Tuning an antibody Fv against a Micrococcales PIN domain protein

Target sequence: MILLDTHVALWLLHDPGRIGPSARRALESAATVYFSPISLVETSVKRMIGRIDVPDDLDRIFVEQGLVALPLTPEHAVGVERFTSLARHDPFDRVLLAQAAVERCQLATADRRLLDLDLDWVIDARS

Starting Fv: VH: EVQLQESGTELVKPGASVKISCKASGYTYEDDSMHWVKQRPEQGLEWIGYIELYDGGTKYNEKFKVKATLTADQSSSTAYMQLNSLTSEDSAVYFCKRSSVEIIGIDYWGQGTTLTVSS VL: DIELTQSPSSLSASLGGKVTITCKASQDISKNLGWYQHKPGKGPRLLIHYSDTLVPGIPSRFRGSGSGRDYSFSISNLEGGDIATYYCLQHYDGYTFGGGTKLEIK

This is the structural model for those sequences.
């Protein structure tokens, strides 16, 4: 069970060559690879202000690639408080980390701040 | 639109080092990467590696991991490639290429830097 | 590492004609293949991404197709400006260029 952060989900779709060989093997062997509705919020907000140019049906495209939506729950939302050292970090990434923690999934990310937490269930997407 | 300007042509001696630059102008994206590509006429194009411009993370083609070192300076929007222990096999044109997953179907290329290694 | 076998290595064709270039991957790359045009003194130019999607501003006489391991690129209605070397690039696992195809027009 692996949840993708927003950029790794876009890497898988648009430029999978950025995913490292160890992370690729982990994704290929996982029973389920998730994406989060919070990543759709992030990309939608960026698209509205002209900072990203992704399809407006990104959710359908992720499902067609074999990804499964991991619904956002109230427990996920408040779970961001588990990681006090990230209080000033990007809130989208904080929610993604909280979702993975609550659901006991691995999180695939290239974000140094998340990787530097040294959590064994947070995997480096470039590895 | 992003434009990439590479440093100029270099003529160097075997055993030396060289540092090639690639300066971007225009809008920058959060998840941009700068790739480097080697071109020799008889051997075509080879991918060297990339650097993440935001945090400096790198990935190398195994063939080049000892030969090349990629760095970046966010304040000047400039990426660098240092090539060490130069031999005649390093004589080539070197391109930088900027890519983003946040813009579909677009990449930007520099004009190329010609490196000649001769004794 | 994923290998790309690009064929042919060179082509000669007439103005107004059509040429086809192929690229075979050593494994399934799920359409993660682009086609580049490279002219001397300039950086390469992306023509087609995701196997078959035309880059905005590129004429529709450039076409790509293929999936899995087998990919094809064609230029119809050849013009003198099409004299170049063409490369495929896979970006499914790492990054690999094909060997290139030099196009001459006689």
């Amino acid at each position: 069970m692996i949840l993708l952060d927003t950029h790794v989900a876009l890497w898988l779709l648009h430029d999978p060559g950025r995913i490292g060989p160890s992370a690729r093997r982990a994704l290929e062997s996982a029973a389920t690879v998730y994406f989060s509705p919070i990543s759709l919020v992030e990309t939608s907000v960026k698209r509205m202000i002209g900072r990203i140019d992704v399809p407006d049906d990104l959710d359908r495209i992720f499902v067609e690639q074999g990804l499964v939506a991991l619904p956002l729950t109230p427990e996920h939302a408040v779970g961001v408080e588990r990681f006090t050292s990230l209080a000033r970090h990007d809130p989208f990434d904080r929610v993604l980390l909280a979702q993975a923690a609550v659901e006991r999934c691995q999180l695939a990310t290239a974000d140094r701040r998340l990787l530097d937490l040294d959590l064994d269930w947070v995997i480096d997407a470039r590895s | 639109e992003v434009q990439l300007q590479e440093s100029g042509t270099e003529l160097v001696k075997p055993g030396a080092s060289v540092k090639i630059s690639c300066k971007a102008s225009g809008y920058t994206y959060e998840d941009d990467s700068m790739h480097w590509v080697k071109q020799r006429p008889e051997q075509g194009l080879e991918w060297i590696g990339y650097i993440e411009l935001y945090d400096g993370g790198t990935k190398y083609n195994e063939k080049f991991k000892v030969k090349a070192t990629l760095t970046a300076d966010q304040s000047s929007s400039t990426a660098y490639m240092q090539l060490n222990s130069l031999t005649s096999e390093d004589s080539a044109v070197y391109f930088c290429k900027r890519s983003s997953v946040e813009i579909i179907g677009i990449d930007y290329w520099g004009q190329g830097t010609t490196l000649t290694v001769s004794s | 590492d994923i290998e790309l076998t690009q064929s042919p290595s060179s082509l000669s064709a007439s103005l107004g004609g059509k040429v086809t270039i192929t690229c075979k991957a050593s494994q399934d790359i799920s359409k993660n293949l682009g086609w580049y045009q490279h002219k001397p003194g300039k950086g390469p130019r992306l023509l087609i991404h995701y196997s078959d999607t035309l880059v905005p501003g590129i004429p529709s006489r450039f076409r790509g197709s293929g999936s899995g391991r087998d990919y094809s690129f064609s230029i119809s209605n050849l013009e003198g400006g099409d004299i170049a070397t063409y490369y495929c690039l896979q970006h499914y696992d790492g990054y690999t260029f094909g060997g290139g195809t030099k196009l001459e027009i006689k």

The target is a PIN domain-containing protein from Micrococcales. All structures and binding effects here are computed predictions, and none has been measured. H: and L: mark the antibody's heavy and light chains, target residues have no prefix, and numbering is sequential along each chain.

The starting site centers on the target's helical stretch from His7 to Arg18. In CDR-H3, H:Val101 rests against Leu10, Trp11 and His14, while H:Glu102 and H:Ile104 reach the loop from Ile52 to Pro55. Heavy-chain carboxylates pair with Arg18, Lys46 and Arg126, and CDR-L3 meets Asp15, Gly17 and Arg24.

The first mutant changes H:isoleucine 106 to arginine and scores above the starting design. This CDR-H3 position goes from having no stable target contact to forming a salt bridge with Asp53, and H:Ile104 gains a backbone hydrogen bond to the same residue. A long, positive side chain probably helps secure that acidic loop, although hydrogen bonds to Ile19 and Asp15 are lost elsewhere. The mutation is kept.

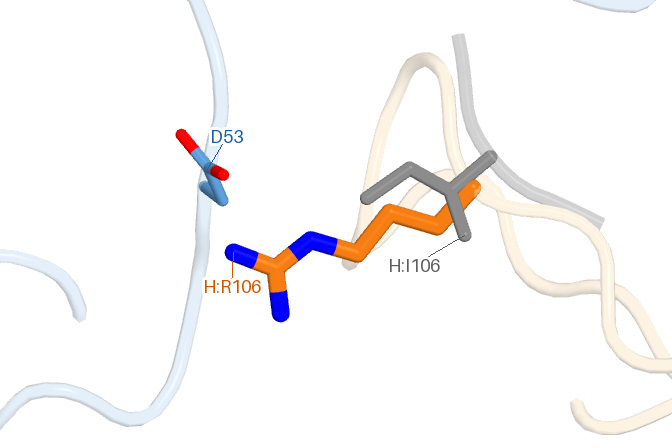
H:isoleucine 106 to arginine beside Asp53, with the old side chain gray, the new one orange and the target blue. These views use one predicted model apiece and draw its polar contacts as dashes; the text counts only contacts that most of the models share.

Changing H:serine 100 to alanine is predicted to weaken binding greatly. Neither side chain holds a steady contact from this CDR-H3 position, but H:Glu30 and H:Glu102 stop packing against His7, and H:Asp31 loses a backbone hydrogen bond to Arg18. The effect is presumably indirect, perhaps through loop shape. Serine stays.

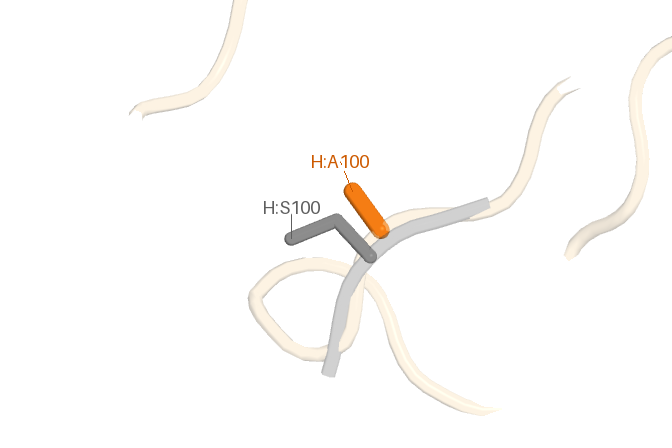
H:serine 100 to alanine, with no target residue near enough to show.

A mutant combining H:isoleucine 103 to arginine, L:tyrosine 92 to lysine and L:tyrosine 95 to phenylalanine scores far below the best design so far. Beforehand, H:Ile103 only grazes Asp53, while in CDR-L3, L:Tyr92 has a backbone hydrogen bond to Arg24 and L:Tyr95 bonds to Asp15 and the Arg18 backbone. The mutant cannot be placed reliably on the target, so no new contacts explain the loss. It is dropped.

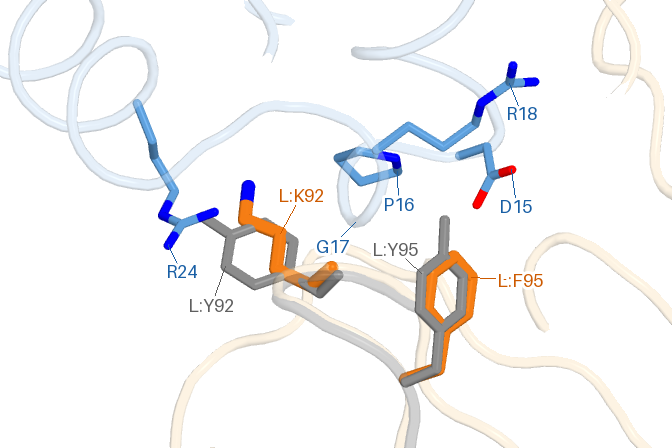
L:tyrosine 95 to phenylalanine and L:tyrosine 92 to lysine near Asp15, Arg18 and Arg24.

With L:histidine 91 to arginine, the Fv is much less likely to bind, by the model. Both residues make the same hydrogen bonds from CDR-L3 to the backbones of His14 and Gly17, and the scattered changes elsewhere offer no clear cause. Arginine's length or charge may fit poorly here, and it is not kept.

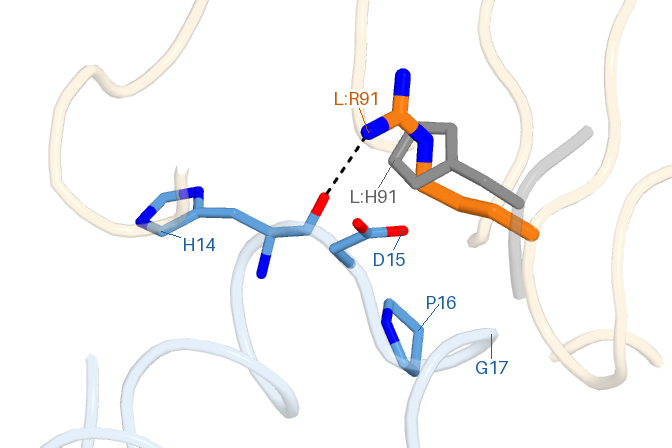
L:histidine 91 to arginine alongside His14 through Gly17.

Together, H:tyrosine 27 to glutamate, H:tyrosine 50 to lysine, L:tyrosine 92 to arginine and L:aspartate 93 to asparagine are predicted to weaken binding sharply. H:Glu27 gives up the tyrosine's packing and hydrogen bond with Arg51, and L:Asn93 loses the Arg24 salt bridge. H:Lys50 pairs with Asp15 but puts positive charge beside Arg18, where the ring used to pack. The Fv shifts and L:Arg92 bonds to Gln65, apparently too little compensation. The set is discarded.

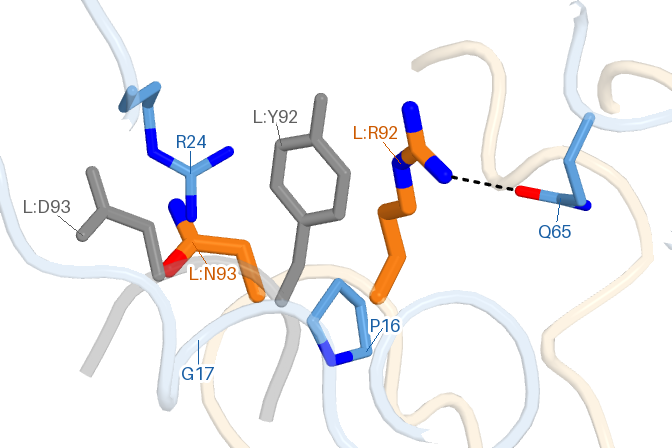
L:tyrosine 92 to arginine and L:aspartate 93 to asparagine, with Pro16, Gly17, Arg24 and Gln65.

The combination of H:serine 100 to alanine, H:glycine 105 to leucine, L:asparagine 32 to leucine and L:tyrosine 95 to phenylalanine scores above the best design so far. Where glycine had no lasting contact, H:Leu105 lies along Asp53, Val54 and Pro55 and pairs backbones with Asp53. In CDR-L1, L:Leu32 reaches Leu13 as well as Pro16. L:Phe95 stays against Asp15 without the tyrosine's hydrogen bonds.

The Fv repositions, losing the bridge from H:Glu30 to Lys46, and H:Tyr50 now bonds to Asp15. Covering nonpolar surface with leucines is a plausible benefit, though no single mutation can be credited. All four carry forward, including the alanine that hurt on its own.

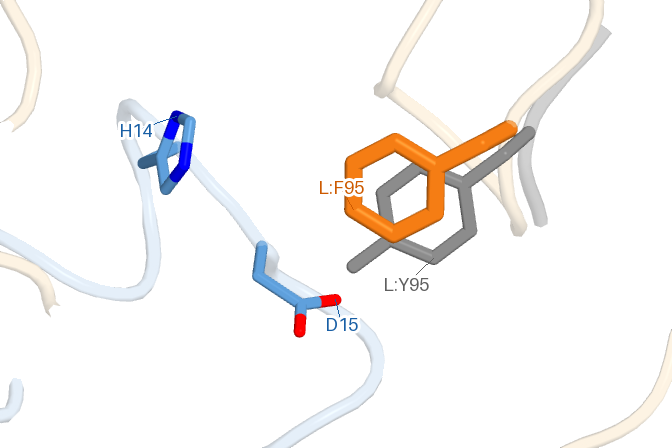
L:tyrosine 95 to phenylalanine near His14 and Asp15, with the old binder laid onto the new pose.

Mutating H:serine 99 to leucine, H:isoleucine 103 to valine and L:serine 30 to histidine makes the Fv far less likely to bind, by the model. H:Leu99 trades a hydrogen bond to His14 for packing, L:His30 retains only the backbone bond to Gln65, and H:Val103 remains marginal. Salt bridges to Arg126 and Lys46 also disappear. The small serines may suit their polar partners better, and none of these mutations is kept.

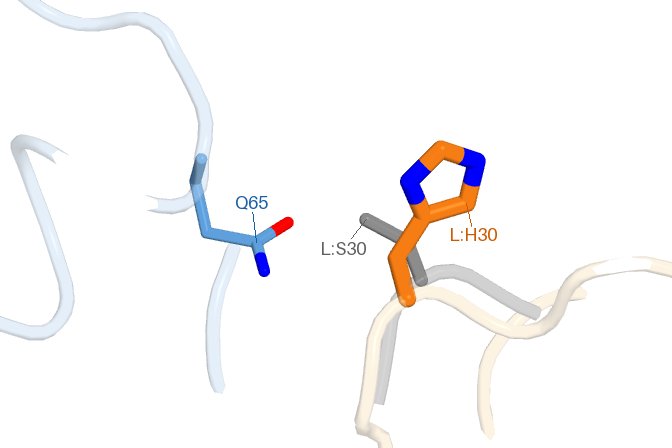
L:serine 30 to histidine next to Gln65.

A mutant with H:serine 33 to glycine, H:aspartate 55 to asparagine and L:tyrosine 50 to serine scores far below the best design so far. It yields no trustworthy binding geometry and is set aside. H:Ser33 only brushed Arg18, but H:Asp55 paired with Arg126, and L:Tyr50 in CDR-L2 lay against Ile61 while bonding to Glu64 and Gln65. Losing that ring is a reasonable suspect.

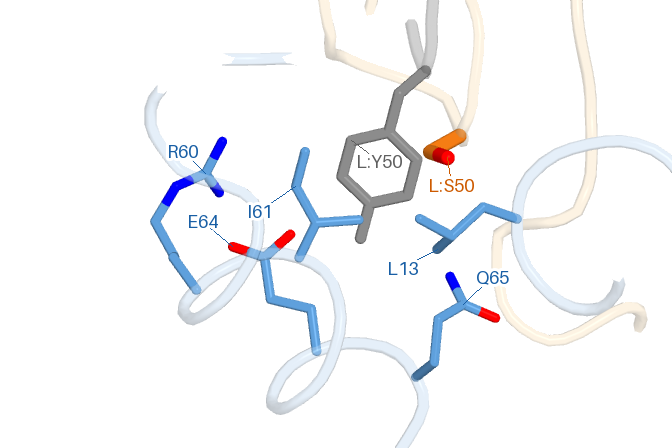
L:tyrosine 50 to serine among Leu13, Ile61, Glu64 and Gln65.

Changing H:aspartate 55 to serine, H:isoleucine 104 to leucine and L:tyrosine 50 to phenylalanine is predicted to weaken binding. H:Leu104 preserves the isoleucine's contacts, whereas H:Ser55 lets go of Arg126. L:Phe50 settles against Leu13, Pro55 and Ile61, with no hydroxyl to offer Glu64 and Gln65. The lost polar contacts may be responsible, and the design stays as it was.

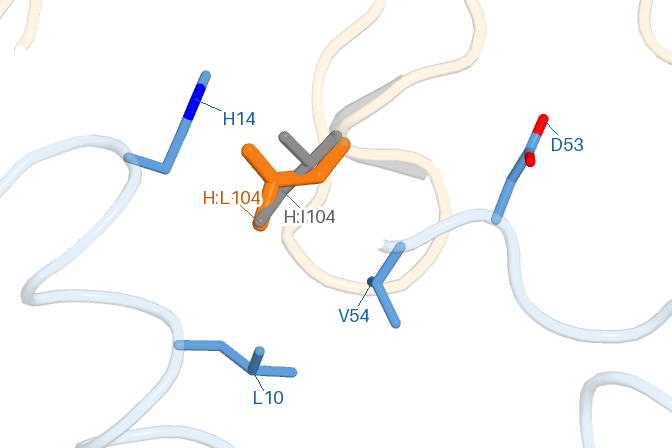
H:isoleucine 104 to leucine among Leu10, His14, Asp53 and Val54.

The single mutation H:serine 33 to aspartate scores far below the best design so far. A carboxylate in CDR-H1 near Arg18 looks complementary, yet no dependable pose emerges, so contacts cannot account for the result. The mutant is rejected.

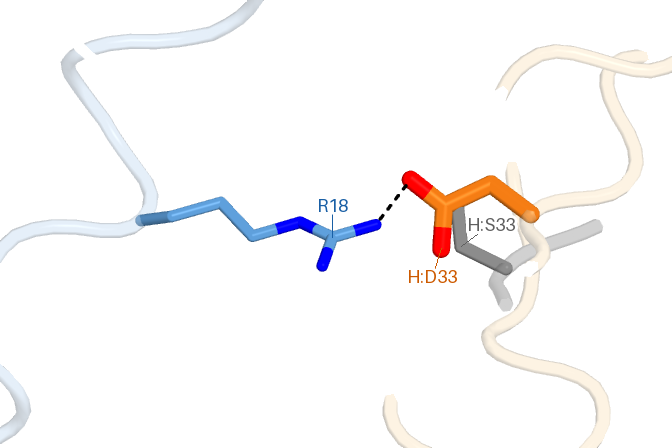
H:serine 33 to aspartate beside Arg18.

Combining H:serine 33 to aspartate with L:threonine 53 to tyrosine and L:histidine 91 to isoleucine is predicted to strengthen binding. Where threonine merely skimmed the target, L:Tyr53 extends from CDR-L2 over Pro55, Asp56 and Asp57 and hydrogen bonds to Asp56. L:Ile91 still leans on His14 but lacks the histidine's bonds to the Leu13 and His14 backbones, while framework residue L:His49 picks up Leu13. H:Asp33 now bridges to Arg18, despite sitting close to the like-charged Asp15.

Since the aspartate alone was harmful, one or both light-chain mutations probably make the difference, perhaps through wider coverage of the loop. All three are kept.

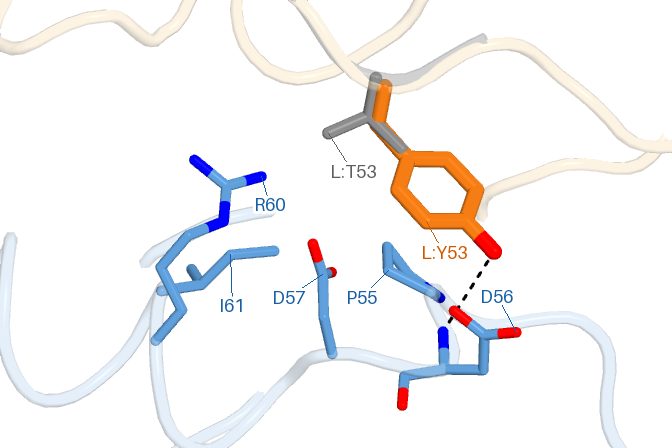
L:threonine 53 to tyrosine with Pro55, Asp56, Asp57, Arg60 and Ile61.

On its own, L:tyrosine 50 to phenylalanine leaves this new design less likely to bind, by the model. Again the hydrogen bonds to Glu64 and Gln65 vanish, and the ring contacts Leu13, Pro55 and Ile61. Only the hydroxyl has been removed, which suggests that nonpolar packing cannot replace its bonds to this helix. Tyrosine stays.

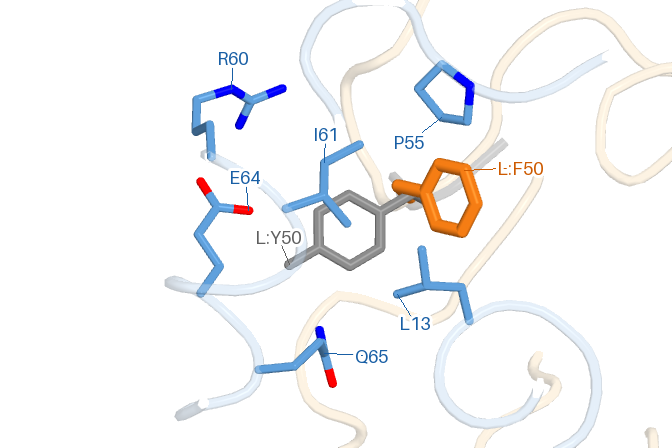
L:tyrosine 50 to phenylalanine near Leu13, Pro55, Ile61, Glu64 and Gln65.

A mutant carrying H:isoleucine 104 to valine, H:leucine 105 to arginine, L:leucine 32 to methionine and L:isoleucine 91 to proline scores far below the best design so far. The original residues together cover Leu13, His14 and Asp53 through Pro55, while their replacements cannot be positioned with confidence. Added charge on this largely nonpolar patch, or proline's backbone constraint, could be disruptive. None is retained.

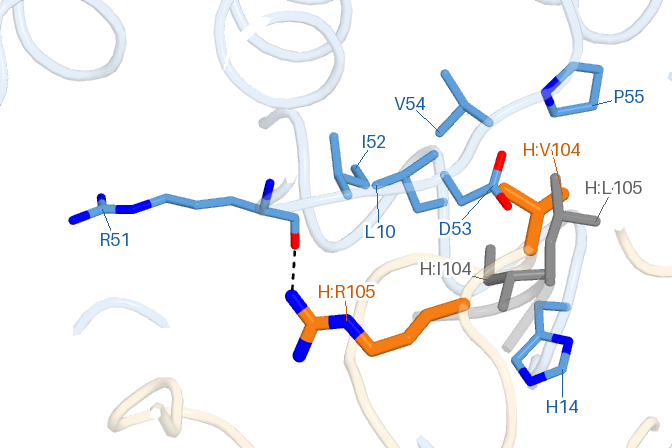
H:isoleucine 104 to valine and H:leucine 105 to arginine by Leu10, His14 and Arg51 through Pro55.

Switching H:aspartate 55 to histidine leaves predicted binding about unchanged. This CDR-H2 position loses its Arg126 salt bridge, and H:Asp31 loses bonds to Trp11 and Arg18, while H:Tyr50 gains packing on Arg18. The bridge appears dispensable, perhaps because H:Glu52 also pairs with Arg126. With nothing gained overall, aspartate stays.

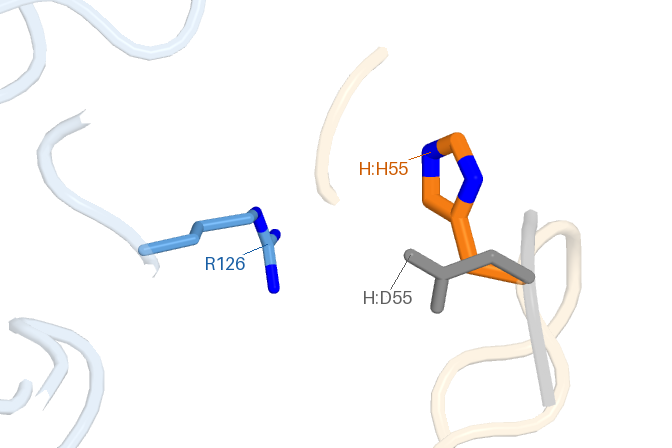
H:aspartate 55 to histidine beside Arg126.

Introducing H:glutamate 30 to aspartate, H:isoleucine 104 to leucine and L:tyrosine 53 to tryptophan is predicted to weaken binding substantially. H:Asp30 still touches His7, and H:Leu104 adds Pro55 to its partners. L:Trp53 remains over Pro55 and Asp56 but hydrogen bonds to Asp57 in place of Asp56. That exchange may matter, though such modest differences hardly explain so large a drop. The set is not adopted.

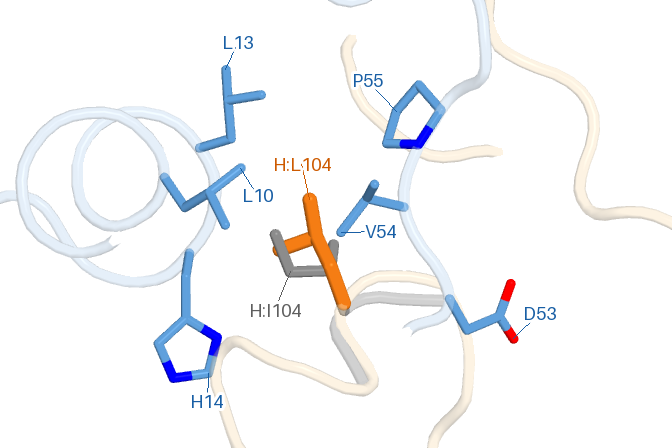
H:isoleucine 104 to leucine with Leu13, His14 and Asp53 through Pro55.

The overall best design scores far above the start and has a confidently predicted interface. Its new residues are H:Asp33, H:Ala100, H:Leu105, H:Arg106, L:Leu32, L:Tyr53, L:Ile91 and L:Phe95.

Final Fv: VH: EVQLQESGTELVKPGASVKISCKASGYTYEDDDMHWVKQRPEQGLEWIGYIELYDGGTKYNEKFKVKATLTADQSSSTAYMQLNSLTSEDSAVYFCKRSAVEIILRDYWGQGTTLTVSS VL: DIELTQSPSSLSASLGGKVTITCKASQDISKLLGWYQHKPGKGPRLLIHYSDYLVPGIPSRFRGSGSGRDYSFSISNLEGGDIATYYCLQIYDGFTFGGGTKLEIK

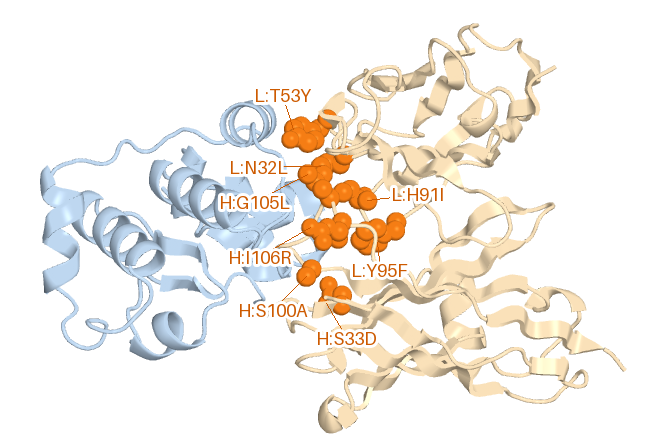
The final complex, with the target pale blue, the binder pale orange and side chains that differ from the start as orange spheres.

For this target, the predictions favor an aliphatic center, with H:Val101, H:Ile104, L:Leu32 and L:Ile91 covering Leu10, Trp11, Leu13 and His14, and H:Leu105 on Val54 and Pro55. They also favor holding Asp53 through both the CDR-H3 backbone and a positive side chain at H:106. Around that center, they favor tyrosines that pack and hydrogen bond at once: L:Tyr50 at Glu64 and Gln65 and, on less direct evidence, L:Tyr53 at Asp56. Carboxylates at H:31 and H:52 complement Arg18 and Arg126, while the one at H:55 seems optional.

The predictions argue against removing the L:Tyr50 hydroxyl, placing arginine at L:91, or remodeling the nonpolar center with charge and proline together. H:Ala100 and H:Asp33 are favored only within the combinations that brought them in, since each scores far lower when introduced alone.